Designing a nanobody against YecD

An arginine stands out at this site on YecD, an isochorismatase family protein from Microbacterium: it offers a positive charge on a loop otherwise rich in glycine and proline. The binder is a nanobody of 124 residues. Every structure and outcome here is computed, and no binding has been measured.

Target sequence: MIPKDPSGVSPDAALLVIDLQRGTAANPFVTPIEDVVAHAGRLATAFRAHGMPVAVATFALGGAPGRSEPEGFGDALPEVGEGPEDLRVTRTAWSAFSGTDLDQQLRARGIHRLVVVGVATSIGVESTLRDAHDRGYELVVVADAVTDLAAETHENSIGRIFPMMAQVVEAAELLTALDIRP

Starting nanobody: QVQLVESGGGLVQTGDSLRLSCAASGRISDDDGMGWFRQAPGKERELVAAINWSGSTTYYADFAKGRFTISRDNAKNMLYLRMSSLKPEDTAVYYCAALFLDPGFLFYFFVLYWGQGTQVTVSS

Predicted complex (target, then binder):
């Protein structure tokens, strides 16, 4: 459901951070990952300061027994992962909801809106947005806080898919809206 | 833990051929693929070619098709890139990578491990 609030933020919103972790950060994203992480980190700090939940979702490789995983693969990046009261889920599927208790954790806190950031735009981010849409969440995606491995897939998601289910905003718009909230 | 070490780079002339090698120390899962990336000065790192564990599926970027061949030798834990008809535009640092592949796709989801890179310079 697309939010009707012009700011895109409400007291019942949570920030959902998708796969901003050591294992994914070294990949050749089309936007410098540092810019995405900086925006996500600023939003996470602002949400915590306003008593709004931050949920950090990480991806785990899964697979056959004996599969090696790079050291620290699942570690959330410091810019987003330092909140001791943050909600945390780990999954091996595309959607952050798949095989996790994320929906239960969010509903228990009265959350009805998700502000989504992270990687990759057309994979974990899009899958999670589609799943959240079907679950009845109001959705906001932060266009300058998501990126992808290919420009074409990123542009398709941002420009065509996400507007059907979410408000598409920039980080500065949300930070400004939060600054005018008491 | 896996370490990847590239070799075979160097200075060559337009039209020459070159073979890059990548030695992996440690076990690459047979669920994973391998690939070659390159990064030219001032440009983003880009996929050149990828191969699944069995060698049954390969991918080539458009600039590489018909000129480059990726192969692997699982018994020796080696990945290769044979480059022919080299052009000045192929000048870059070439990186070996271990890839997390989805079984239904020809492209990687994530790079798991990077090599340190080997320089290829093609003069006119």

Numbering runs sequentially along each chain and follows no antibody scheme. At the start, the binder's D32, in CDR1, forms a salt bridge with that arginine, R67, while CDR3 (which includes positions 100 to 113) supplies most other contacts. Each step alters the current lead, the best design so far, and is compared with it. Replacements are always in the binder, and the residues they touch are the target's.

What does D30E do to a CDR1 position that has no steady contact with the target? The score is about the same, so the current lead stays. Glutamate finds no steady partner either, which probably explains the indifference.

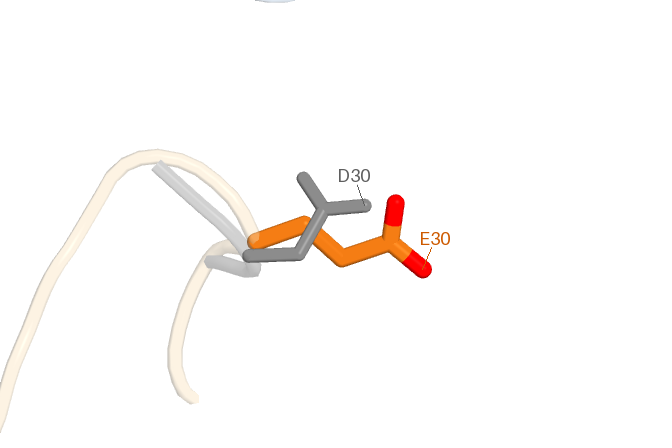
D30E, with no target residue near enough to draw; in the close-ups, old side chains are gray, new ones orange and target residues blue. Throughout, dashed lines are the polar contacts of just the one model drawn; the discussion ignores those that don't recur across predictions.

How does V111H fare, where valine hydrogen-bonds through its backbone to N27? It scores far below the current lead. No reliable pose emerges, so its contacts are unknown. Histidine keeps the same backbone groups, but its ring may not fit where the compact valine does.

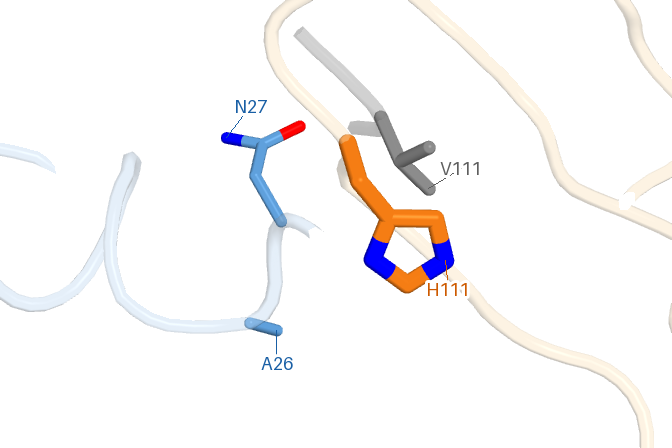
V111H beside target residues A26 and N27.

Can Y113Q stand in for a tyrosine that hydrogen-bonds to S68 and rests against P70? The predicted effect is strongly negative, and the complex cannot be modelled with confidence. Glutamine can form hydrogen bonds, but it probably cannot replace a flat ring lying against proline.

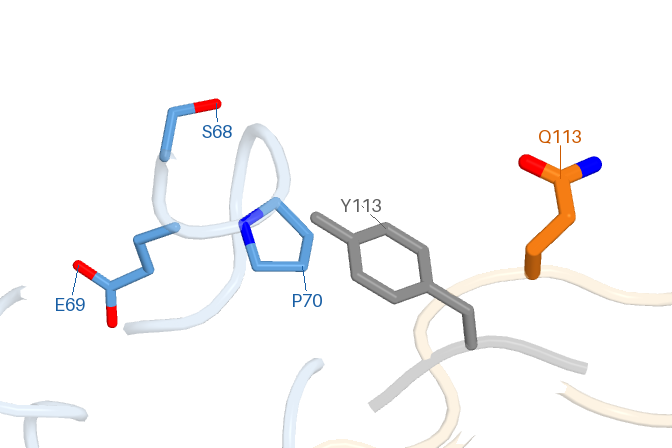
Y113Q with target residues S68, E69 and P70.

What follows from Y108H + F109Y, when Y108 lies against L149 and F109 against I123? The score is essentially level, and neither replacement is kept. H108 now meets W94 and I123, Y109 takes over L149, and the binder's F105 leaves W94. The positions trade partners, apparently to no net advantage.

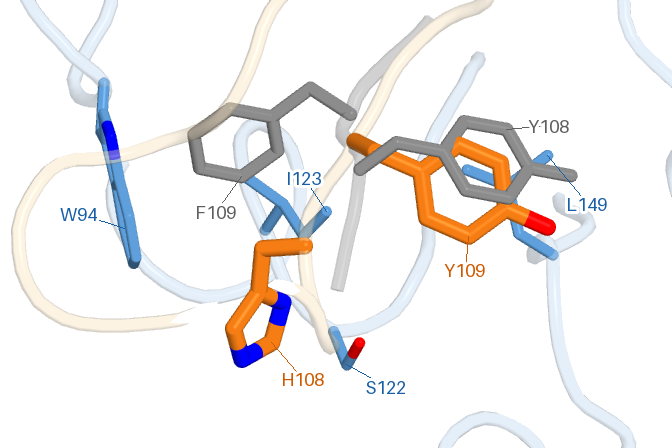
Y108H + F109Y near target residues W94, I123 and L149, with the old binder superposed on the new pose.

What about W53Y + G104I + Y108H + F110W? W53, in CDR2, and G104 have no steady partners, Y108 touches L149, and F110 sits against T24, N27 and F59. The variant outperforms the current lead in silico, and all four replacements carry forward. W110 keeps the old partners and also reaches F29, V119, A120 and L149, while H108 moves to I123. Y53 and I104 stay out of steady contact. Elsewhere in the binder, D31 gains a salt bridge to R67, V111 settles against N27 and F105 loses W94. The larger indole plausibly fills a mostly hydrophobic hollow better, though its share of the gain is not isolated.

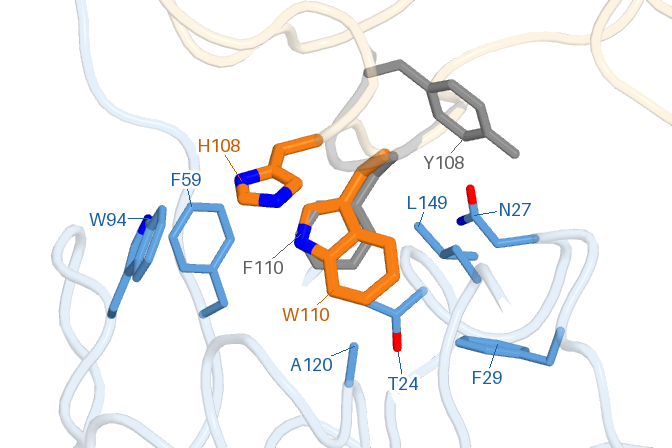
F110W and Y108H with target residues including N27, F29, F59 and L149.

How does the design take R27K + D32V + L112S + Y113D? In CDR1, R27 grazes S68 and D32 pairs with R67. L112 nestles against L61, P70 and F73, and Y113 now hydrogen-bonds to S68 and the backbone of E69 while lying against E69 and P70. The set is predicted to impair binding severely, and it yields no trustworthy pose. Losing a salt bridge, shrinking a hydrophobic side chain and placing an acid near E69 could each contribute.

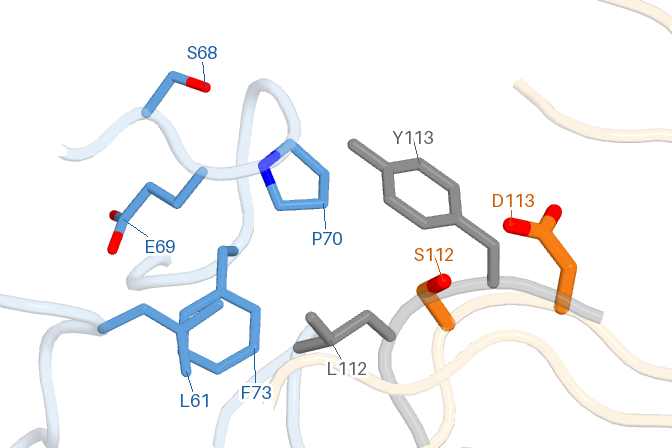
Y113D and L112S with target residues L61, S68, E69, P70 and F73.

Is the answer different for D32S + Y113D, which replaces just the partner of R67 and the tyrosine on S68 to P70? This pair is also far inferior by the score, with no dependable pose. Since changing Y113 alone can do as much damage, the cost of losing D32 remains unknown.

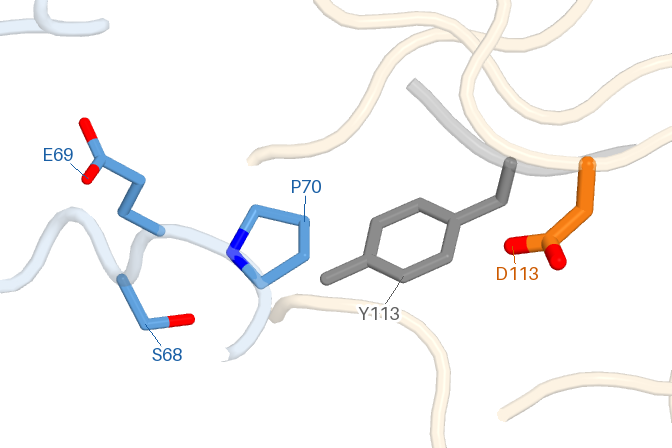
Y113D beside target residues S68, E69 and P70.

What happens with F100Q + W110Y + V111Q + Y113V? F100 lies against F59, L61 and R67, W110 fills its hollow, V111 holds N27, and Y113 contacts S68 to P70. The variant underperforms heavily in silico and cannot be placed confidently. Aromatic surface is removed or reduced in several places, so no single replacement can be blamed.

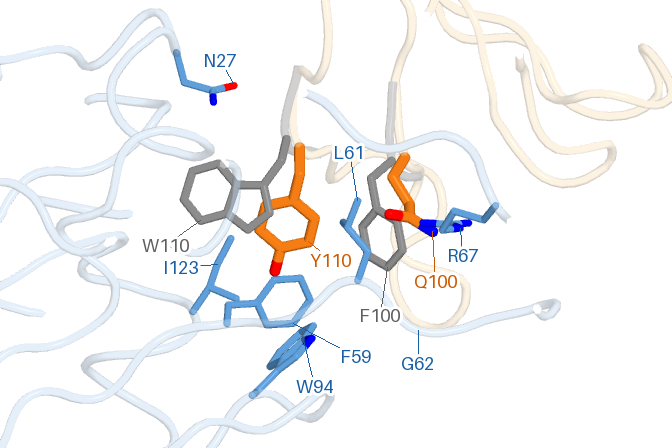
W110Y and F100Q near target residues N27, F59, L61 and R67, with the variant superposed on the earlier pose.

Does F109Y matter on its own, now that the phenylalanine rests on L149? The predicted effect is positive, and this becomes the current lead. Tyrosine rests on L149 too, so the contacts do not explain the gain. Its hydroxyl may suit a partly exposed position.

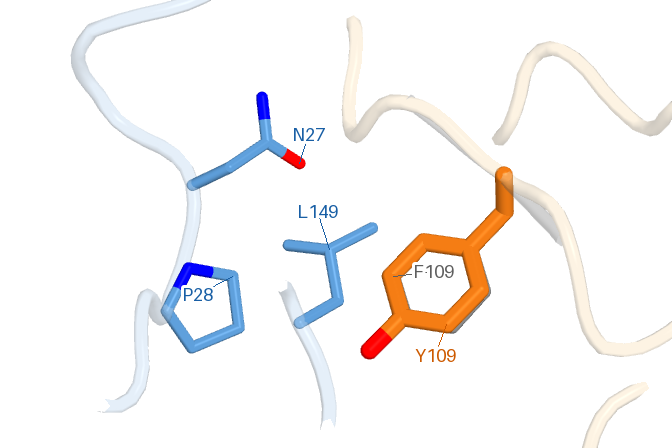
F109Y with target residues N27, P28 and L149.

Where does F100A + Y109F leave the design, given that F100 covers F59, L61 and R67 and Y109 touches L149? It scores below the current lead. A100 loses F59 and only brushes L61 and R67, F109 skims N27 and L149, and the binder's D102 stops leaning on W94. Alanine probably leaves a gap, but undoing the previous gain at 109 may also account for the drop.

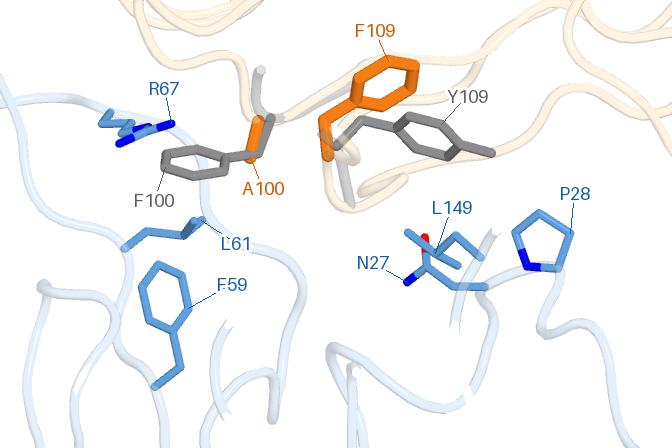
F100A + Y109F with target residues including F59, L61, R67 and L149.

And F100S + H108Y + Y109F, which changes those same positions along with the histidine on I123? The predicted effect is negative. S100 hardly reaches L61 and R67, Y108 stays on I123, and F109 makes only glancing contact. The binder's F107 gains T153, but its F37 loses P28 and its D102 loses packing on W94. Serine seems too small to cover the patch, although the reversal at 109 again clouds the comparison.

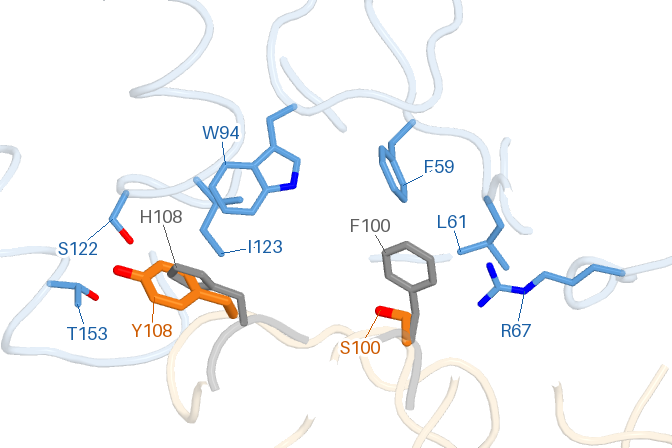
F100S and H108Y with target residues including F59, L61, R67 and I123.

What comes of S29K + F100K + L112F + Y113N? S29, in CDR1, just grazes R67, while F100 covers F59, L61 and R67, L112 meets L61, P70 and F73, and Y113 holds S68 and P70. The score falls far below the current lead's, and no credible pose is found. Lysines near R67 may be repelled, though losing Y113 could be enough.

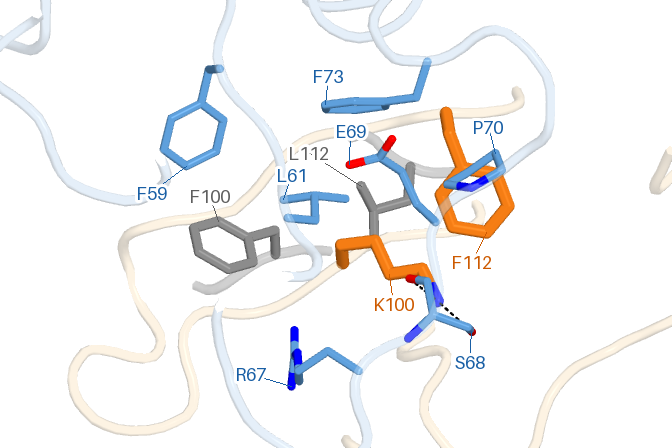
F100K and L112F with target residues including F59, L61, R67, P70 and F73.

How does S29F + D32H + L112T + Y113H compare, altering both the light touch and the salt bridge at R67 as well as the two side chains around P70? It is predicted to impair binding greatly, and its placement is unresolved. Histidine retains a ring at 113, but may be too short to span S68 and P70. The other replacements prevent a firm conclusion.

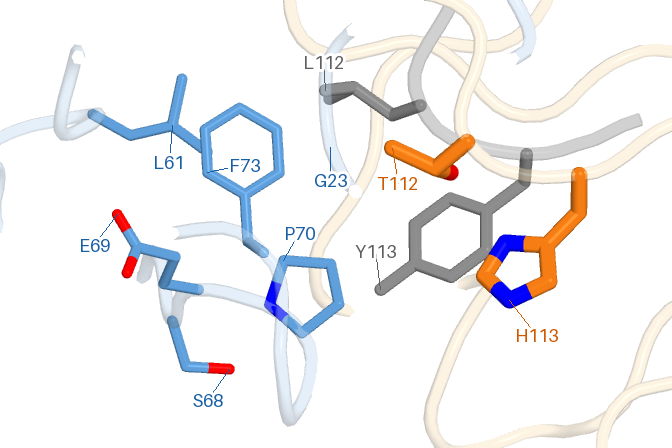
L112T and Y113H with target residues including L61, S68, P70 and F73.

What is the effect of S29W + F100H + D102K + Y109R? S29 skims R67, F100 covers F59, L61 and R67, D102 lies against W94 and hydrogen-bonds to it, and Y109 touches L149. The variant is inferior by the score. W29 gains packing on G66 and R67, but H100 keeps only F59 and L61, K102 has no steady partner, and R109 merely brushes N27 and L149. The lost contacts with W94 and R67 may outweigh what W29 adds.

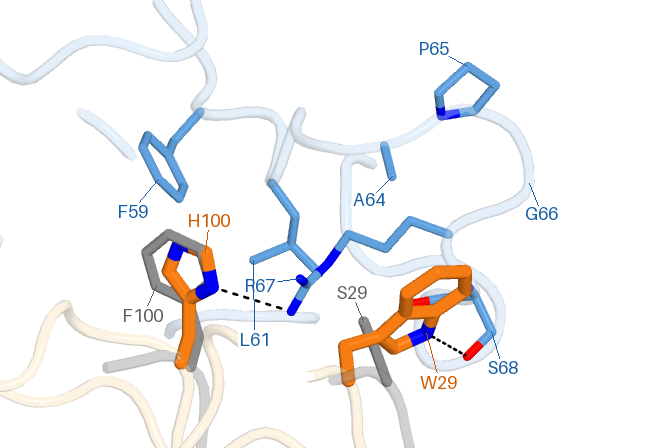
F100H and S29W with target residues including F59, L61, G66 and R67.

What does the all-aromatic set F100W + F107Y + H108Y + Y109F do? F100 has its usual patch, F107 has no steady partner, H108 touches I123 and Y109 touches L149. It underperforms in silico. W100 keeps F59 and L61 but loses R67, Y107 grazes I123, Y108 meets W94 and I123, and F109 stays on L149. The binder's F105 and Y113 add contact with W94 and E69, respectively. Extra contact evidently need not help, and either the fit at 100 or the reversal at 109 could be responsible.

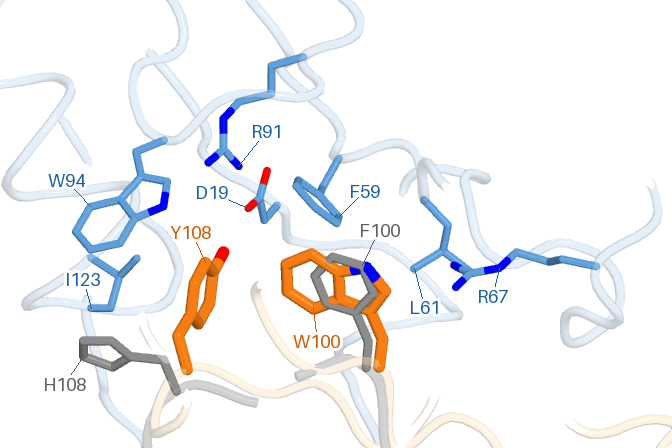
F100W and H108Y with target residues including F59, L61, R67, W94 and I123.

How does F105L + V111I + L112F turn out, with F105 free of steady contact, V111 on N27, and L112 against L61, P70 and F73? It scores below the current lead, and the pose shifts. L105 reaches W94 and I123, I111 keeps the backbone bond to N27, and F112 trades L61 for R22 and G23. The binder's F100 leaves F59 and R67 for P70, and its F37 leaves P28, while its L101 and P103 pick up R67 and F59. Bulkier side chains at 111 and 112 may push the loop out of its seat.

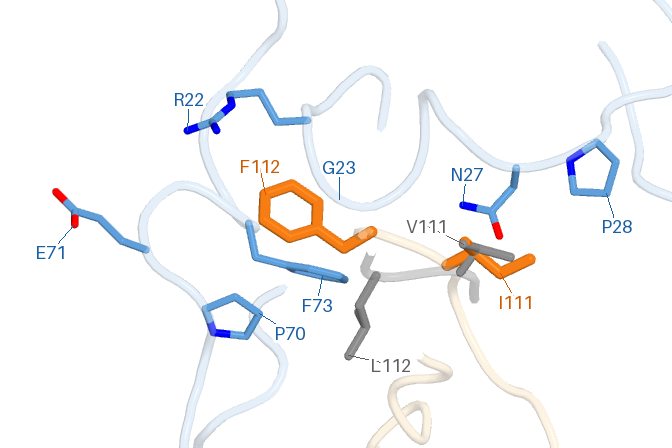
L112F and V111I near target residues R22, G23, N27, P70 and F73, with the old binder superposed on the new pose.

What does D102L + P103G bring, where the aspartate contacts and hydrogen-bonds to W94 and the proline has no steady partner? The pair is predicted to improve binding, and both carry forward. L102 lies against F59 and I123 and bonds to W94 through its backbone. G103 lightly touches W94, and the binder's W110 gains F73. Leucine suits these nonpolar neighbours, and glycine may give the loop freedom to seat it, but the two are not tested apart.

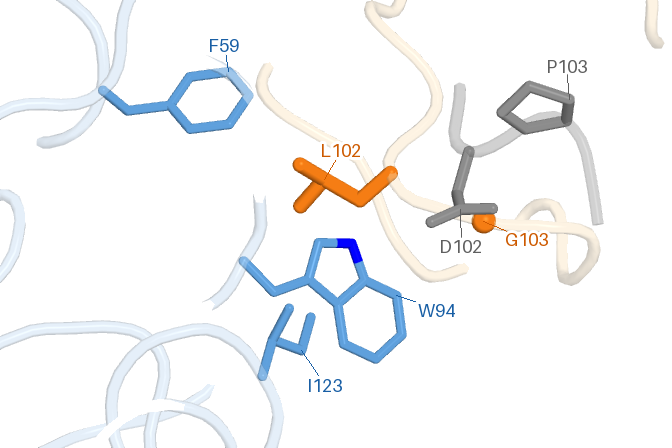
D102L + P103G with target residues F59, W94 and I123.

What results from F100Y + H108Q + Y109R, with F100 on F59, L61 and R67, H108 on I123 and Y109 on L149? This variant is superior by the score and becomes the current lead. Y100 keeps the whole patch, adds G62 and hydrogen-bonds to its backbone. Q108 stays on I123, R109 only skims N27, P28 and L149, and the binder's W110 loses A120. The new hydrogen bond is a plausible source of the gain, though it is not isolated.

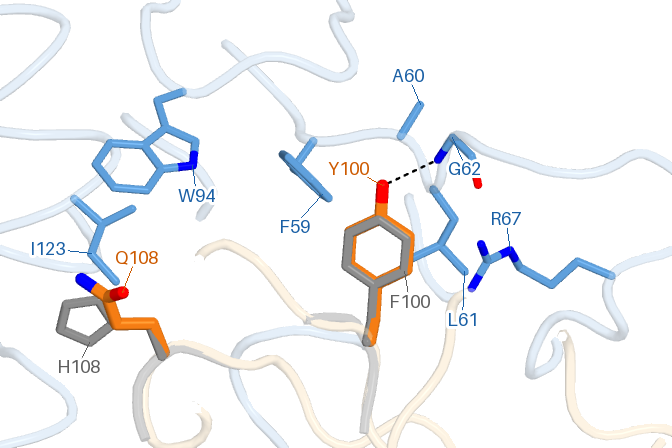
F100Y and H108Q with target residues including F59, L61, G62, R67 and I123.

That design is the best overall, scoring far above the start with a confidently predicted interface. Relative to the start, it carries W53Y + F100Y + D102L + P103G + G104I + Y108Q + F109R + F110W.

Final nanobody: QVQLVESGGGLVQTGDSLRLSCAASGRISDDDGMGWFRQAPGKERELVAAINYSGSTTYYADFAKGRFTISRDNAKNMLYLRMSSLKPEDTAVYYCAALYLLGIFLFQRWVLYWGQGTQVTVSS

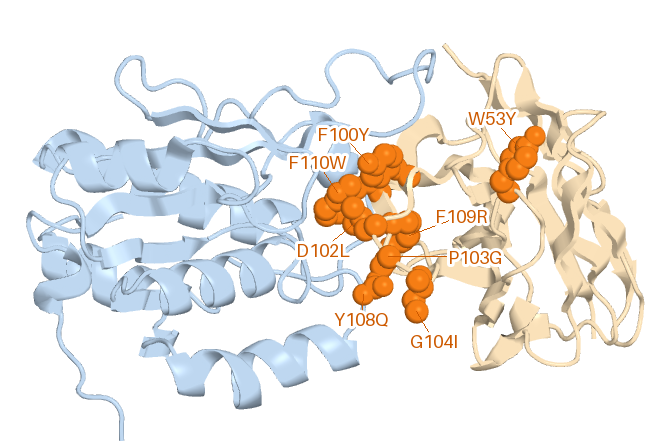
The final complex, with the target pale blue, the binder pale orange and side chains that differ from the start as orange spheres.

The predictions favor a binder that covers the target's hydrophobic surface around F59 from CDR3: tryptophan at 110 reaching from F29 to L149, leucine at 102 against F59 and I123, and tyrosine at 100 spanning L61 and R67 while bonding to G62. These choices all arrive in combinations, so their individual worth is inferred. The clearest single-position evidence favors keeping V111 at the target's N27 and Y113 at its S68 and P70. The best design also retains L112 against L61, P70 and F73, acids at 31 and 32 facing R67, and framework residues F37 and W114 on P28. Positions 108 and 109 can accept polar side chains. The predictions argue against replacing Y113 or adding bulk at 111 and, less certainly, against resizing 112 or departing from a phenylalanine or tyrosine ring at 100.